Biochemist: The target is an RNA polymerase sigma factor 70 region 4 type 2 domain-containing protein from Micrococcales, possibly just one domain: MSAMTAAAHEPSLRLSYARARLAEIDRMRQVYLASLDGLPQRDIAAAVHLSQASVHRMIVRARALGMEHESVEEVVLQRFVGQISTAQMLVRLASIESWVPRVIDPVDGVLPGDSRADLDELCEDGLISEDEVDQVLDARE

The starting binder is a nanobody: QLQLVESGGGLVQAGGSMRLSCAASRNIEDFLVGWHRQAPGKQRELVAKIFGKRTNYADSVKGRFTISRDNTKNTVYLQMNSLKVEDTAVYYCAATDFDAGKDYWGQGTQVTVSS

The predicted pose of the binder on its target:
């Protein structure tokens, strides 16, 4: 029962996840960009219906993540929800300049670092195919 | 459907320069576009490709050839400098549309480098 029922729902659940995650990324970016333009955090908080403390945490996080630029995750999600085409996704992923390999630390293991590892995780989640990842990597080298 | 038309080929002396153009019948901004060449008796080989901001070159032409694009004219260029006799070939423009899963080829333009 549950395995067959779960398989029938998985496409809708994955799409719902992708839409929610992309909306979260967009909200964080817009809060950050408004902050960079000088809007007071209390005015941002009123506009997005969050506490000022929550807005502050978003700005700090967005700055640390460099959210003035698109990420690999964001581009893949945009395609997955239908906001951009497959060709548009592949071109944007190929054009990202901050492609940095993951670092293996002898003590802490694999540290997050680059878009290749991000692509691999998105592929494991079913949001981009192995063939599409290969096409991006081929276009880059 | 996409049409690709190469132009700019001809005869040039070794050490000279030449620019090839590949005019597309519609927008190819999101396409992978490449220049290939085929010398007599040889297999067709990739010379240069452009995809988004990325460019790649065959080792035999690095530093001498530059691929570029003008999206307002739907045109991709190959600037060939310091030409050698071994650059003599028919040069083909090719474009890949990943949304359609199709490759498109032009008819080719002859480049002849005389010594």
């Amino acid at each position: 029962m549950s395995a067959m029922t779960a398989a029938a729902h998985e496409p809708s659940l994955r799409l719902s996840y992708a839409r929610a995650r992309l909306a979260e990324i967009d909200r964080m970016r817009q809060v950050y960009l408004a902050s960079l333009d000088g809007l007071p955090q209390r005015d941002i908080a009123a506009a997005v219906h969050l506490s000022q403390a929550s807005v502050h945490r978003m700005i700090v996080r967005a700055r640390a993540l460099g959210m003035e630029h698109e990420s690999v995750e964001e581009v893949v999600l945009q395609r997955f929800v239908g906001q951009i085409s497959t060709a548009q996704m592949l071109v944007r992923l190929a054009s990202i300049e901050s492609w940095v390999p993951r670092v293996i630390d002898p003590v802490d293991g694999v540290l997050p670092g680059d878009s290749r590892a991000d692509l691999d995780e998105l592929c494991e989640d079913g949001l981009i195919s192995e063939d599409e990842v290969d096409q991006v990597l081929d276009a880059r080298e | 459907q996409l049409q690709l038309v190469e132009s700019g080929g001809g005869l040039v002396q070794a050490g000279g320069s030449m620019r090839l153009s590949c005019a597309a019948s519609r927008n190819i901004e999101d396409f992978l576009v490449g220049w290939h060449r085929q010398a007599p008796g040889k297999q067709r080989e990739l010379v240069a490709k452009i995809f988004g901001k990325r460019t790649n070159y065959a080792d035999s032409v690095k530093g001498r050839f530059t691929i570029s694009r003008d999206n307002t004219k739907n045109t991709v260029y190959l600037q060939m400098n310091s030409l050698k006799v071994e650059d003599t070939a028919v040069y083909y423009c090719a474009a890949t549309d990943f949304d359609a899963g199709k490759d498109y080829w032009g008819q080719g333009t002859q480049v002849t480098v005389s010594s």

With each chain numbered sequentially, where is the site?

Structural biologist: It is a mostly helical surface, formed by target residues within Ser85–Glu97 and Gln135–Glu141. The starting nanobody, our first incumbent, cannot be placed reliably on the target. All structures and binding changes here are computed, not measured.

Biochemist: Does D99A, in CDR3, weaken or strengthen the association?

Structural biologist: It is predicted to weaken it. Alanine removes the charge and side-chain hydrogen bonding of binder Asp99, but neither version docks convincingly, so I cannot name a lost contact.

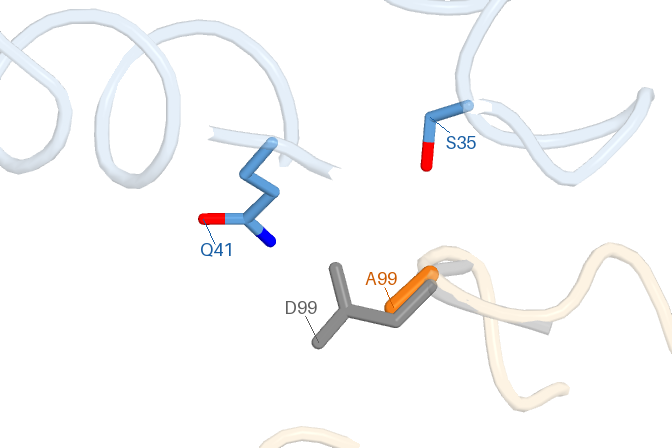
D99A near target Ser35 and Gln41 (blue), with the old side chain gray, the new one orange, and the old binder laid onto the new pose. In every panel, a dashed line is a polar contact in that particular model; the discussion ignores those that don't recur across predictions.

Biochemist: Is binding enhanced by K53R, in CDR2?

Structural biologist: No, predicted binding is diminished. Arginine keeps the positive charge of binder Lys53 on a larger, flatter group. Both poses are uncertain, so contacts offer no explanation.

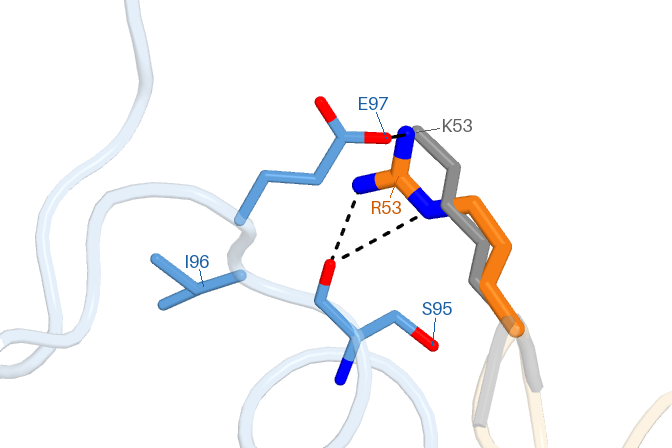
K53R with target Ser95, Ile96 and Glu97.

Biochemist: Say we put N56S into CDR2. Gain, loss, or no real change?

Structural biologist: No real change is predicted, so the incumbent stays. Binder Asn56 has no dependable placement in the starting design, while Ser56 just grazes target Glu141, apparently adding little.

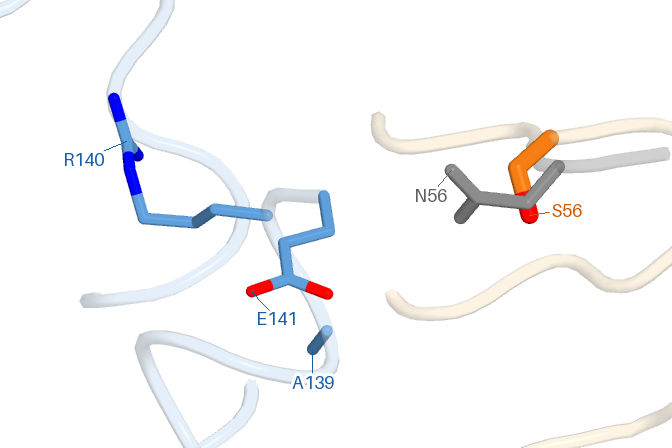
N56S with target Ala139, Arg140 and Glu141.

Biochemist: Does F51Y, also in CDR2, weaken or strengthen binding?

Structural biologist: It weakens modelled binding. Tyrosine adds a hydroxyl to the ring of binder Phe51. Burying that group without a partner could be costly, though neither pose is clear enough to tell.

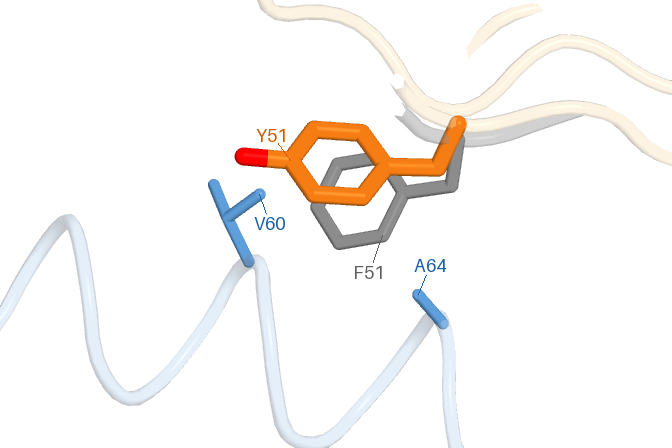
F51Y near target Val60 and Ala64, with the old binder laid onto the new pose.

Biochemist: Does N56L enhance binding?

Structural biologist: No, it is expected to diminish it, and the placement remains unresolved. Since serine is tolerated, binder position 56 may prefer a small polar side chain to a hydrophobic one.

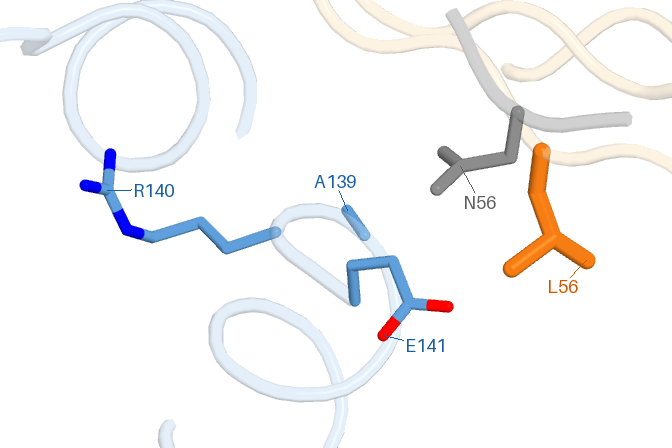
N56L with target Ala139, Arg140 and Glu141.

Biochemist: Suppose CDR2 carries G52H. Gain, loss, or no real change?

Structural biologist: A predicted loss. Histidine puts a ring where binder Gly52 has no side chain. Crowding is possible, but there is no trustworthy pose before or after.

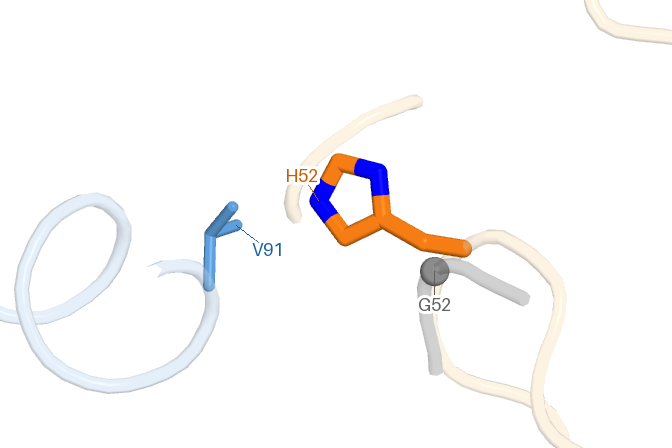
G52H near target Val91, with the old binder laid onto the new pose.

Biochemist: Does G52N weaken or strengthen the association?

Structural biologist: It also weakens it in the prediction, again without a settled pose. Asparagine is smaller than histidine, so even modest bulk may be unwelcome, or the loop may need glycine's backbone freedom.

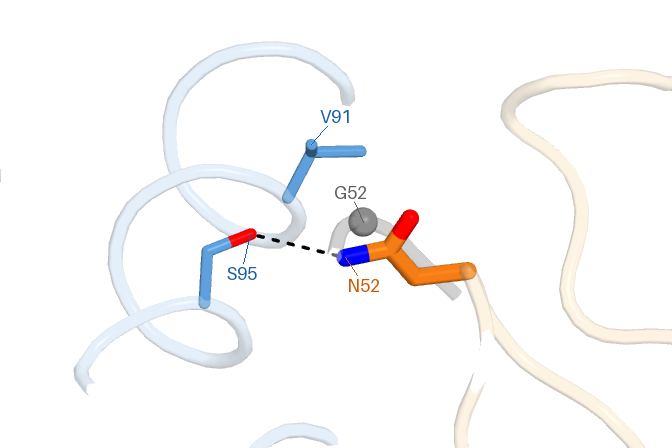
G52N with target Val91 and Ser95.

Biochemist: Is binding enhanced by F98W, in CDR3?

Structural biologist: No, computed binding is diminished. Tryptophan is aromatic like binder Phe98, but larger. Shape may matter, although neither version yields contacts I can trust.

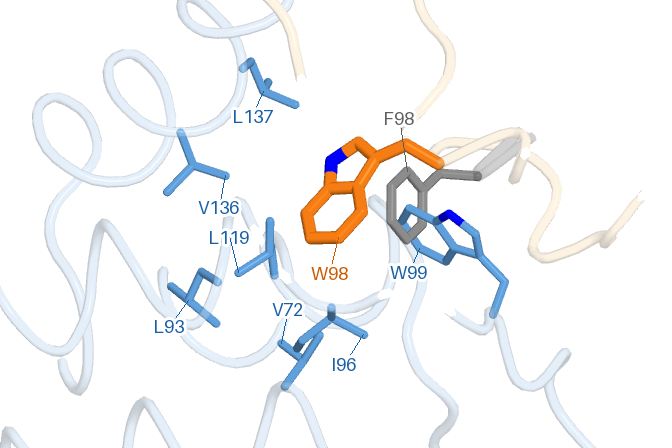
F98W near target Leu93, Ile96, Trp99 and Val136, with the old binder laid onto the new pose.

Biochemist: Say we introduce K53Y. Gain, loss, or no real change?

Structural biologist: A loss, by prediction, with the docking still uncertain. Exchanging the charge of binder Lys53 for a bulky neutral ring does not help, so removing the charge seems insufficient by itself.

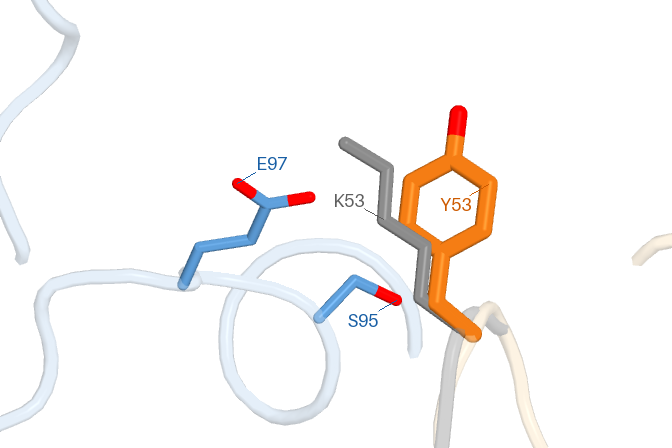
K53Y with target Ser95 and Glu97.

Biochemist: Does D99Y weaken or strengthen binding?

Structural biologist: It weakens predicted binding, leaving the starting design as the incumbent. Neither alanine nor tyrosine substitutes for binder Asp99, which suggests its carboxylate matters, though these unsettled poses cannot show why.

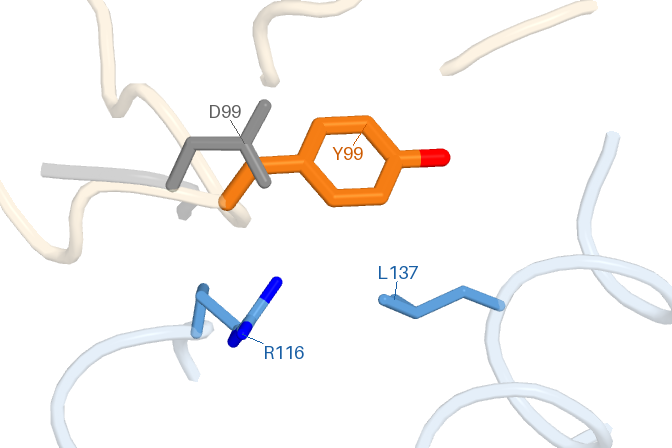
D99Y near target Arg116 and Leu137, with the old binder laid onto the new pose.

Biochemist: Is binding enhanced by K53T?

Structural biologist: Yes, predicted binding is enhanced, and this mutant becomes the incumbent. Where binder Lys53 has no reliable placement, Thr53 rests against target Ser95 and hydrogen-bonds to it through its own backbone. With arginine and tyrosine both worse than lysine, I infer that a compact side chain lets CDR2 approach the helix.

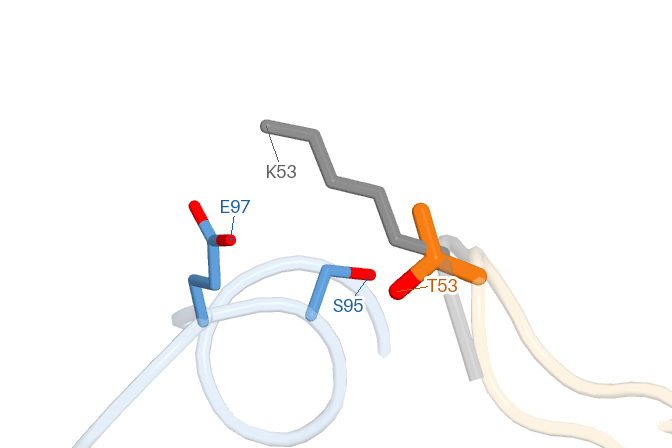
K53T with target Ser95 and Glu97.

Biochemist: Keeping Thr53, say we add G52T. Gain, loss, or no real change?

Structural biologist: A large predicted loss. In the incumbent, binder Gly52 lightly brushes target Val91 and Ser95; with threonine, the defined pose disappears. As with histidine and asparagine, a side chain may crowd the helix or distort the loop.

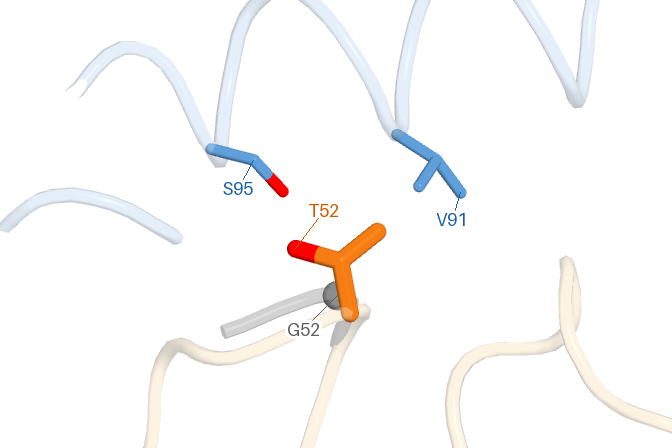
G52T near target Val91 and Ser95, with the mutant laid onto the earlier design's pose.

Biochemist: Does D99H weaken or strengthen the association?

Structural biologist: It greatly weakens the modelled association. In the incumbent, binder Asp99 hydrogen-bonds to target Ser85 and the backbone of Thr86 and Ala87, and sits against Ala87. The histidine mutant has no convincing placement. A short carboxylate suits the exposed backbone NH groups at the start of a helix, which could explain why alanine, tyrosine and histidine all fall short.

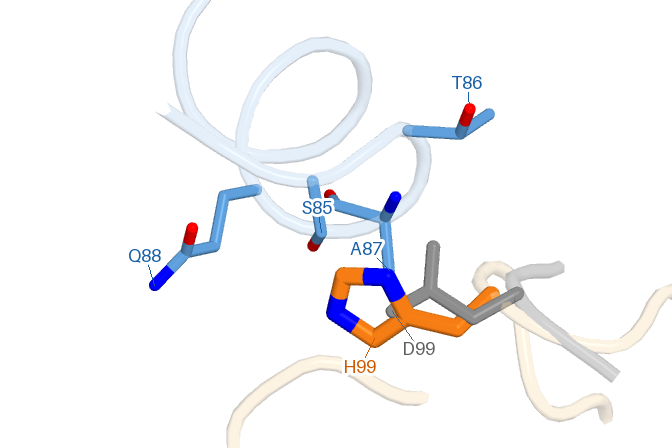
D99H near target Ser85, Thr86, Ala87 and Gln88, with the mutant laid onto the earlier design's pose.

Biochemist: Is binding enhanced by D30Y, in CDR1?

Structural biologist: Yes, greatly enhanced in the prediction, so the incumbent now carries both D30Y and K53T. Binder Asp30 lies against target Ala87 and Val91; Tyr30 keeps those contacts and also reaches Gln88. An aromatic ring probably covers this largely nonpolar patch better than a carboxylate, which is costly to strip of water.

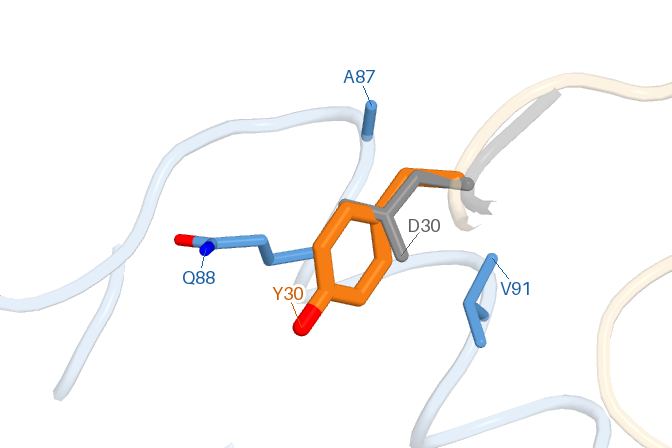
D30Y with target Ala87, Gln88 and Val91.

Biochemist: Suppose we add F98T. Gain, loss, or no real change?

Structural biologist: A large computed loss. Binder Phe98 nestles against target Ala87, Leu90 and Gln135, bridging both stretches of the site, whereas the mutant cannot be placed reliably. Threonine is probably too small to span them, and the earlier tryptophan may be too large.

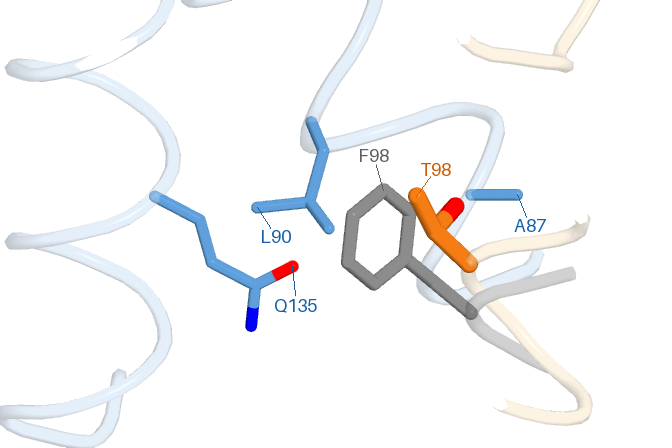
F98T with target Ala87, Leu90 and Gln135.

Biochemist: Does G52Q weaken or strengthen binding?

Structural biologist: It sharply weakens predicted binding. Binder Gly52 still skims target Val91 and Ser95 in the incumbent, and glutamine leaves the pose undefined. Even a flexible side chain fares badly, consistent with a need for glycine's small size or backbone freedom.

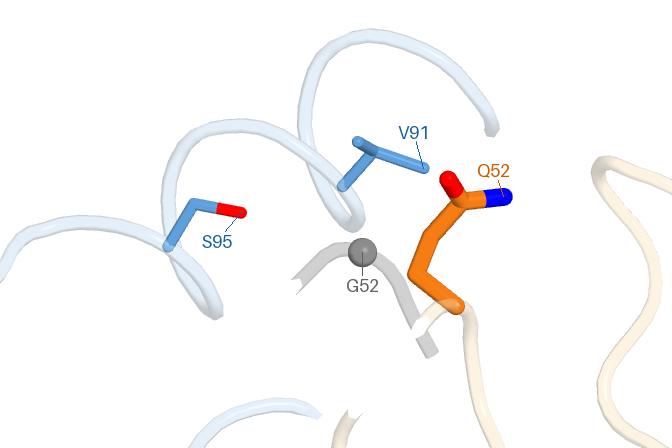
G52Q with target Val91 and Ser95.

Biochemist: Which design is best overall?

Structural biologist: The mutant carrying D30Y and K53T: QLQLVESGGGLVQAGGSMRLSCAASRNIEYFLVGWHRQAPGKQRELVAKIFGTRTNYADSVKGRFTISRDNTKNTVYLQMNSLKVEDTAVYYCAATDFDAGKDYWGQGTQVTVSS

It is predicted to bind far better than the start, with moderate confidence in the modelled interface.

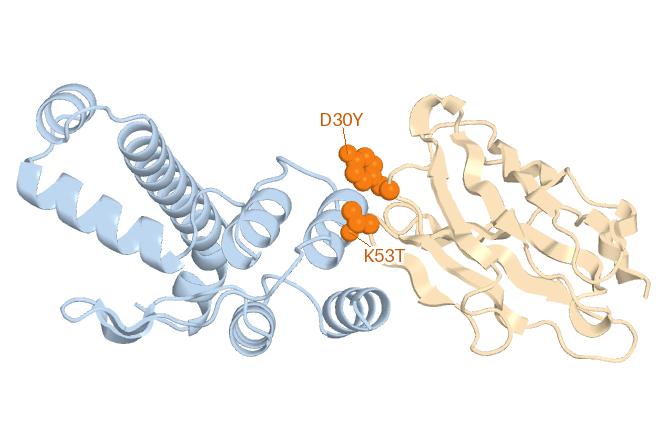
The final complex, with the target pale blue, the binder pale orange, and the side chains changed by D30Y and K53T as orange spheres.

Biochemist: What does this target want from a binder?

Structural biologist: The predictions favor aromatic cover for its nonpolar helical surface: binder Tyr30 on target Ala87, Gln88 and Val91; binder Phe51 on target Leu90, Val91, Ala94 and Ala139; and binder Phe98 on target Ala87, Leu90 and Gln135.

Around those rings, they favor binder Asp99 at the start of the helix, glycine at 52, and compact Thr53, which in the final model hydrogen-bonds to target Ser95 through both backbone and side chain. Binder Asn56 hydrogen-bonds to the backbone of target Glu141, although serine does about as well in the starting design.

Binder Lys49 forms a salt bridge with target Asp138. Binder Arg54 hydrogen-bonds to the backbone of target Ala94 and Ile96, while lying near the like charge of target Arg140. No mutant tests either binder position, so their importance is less certain.

The predictions argue against adding a side chain at binder position 52, replacing Asp99, or resizing Phe98, and against tyrosine at 51, arginine or tyrosine at 53, and leucine at 56.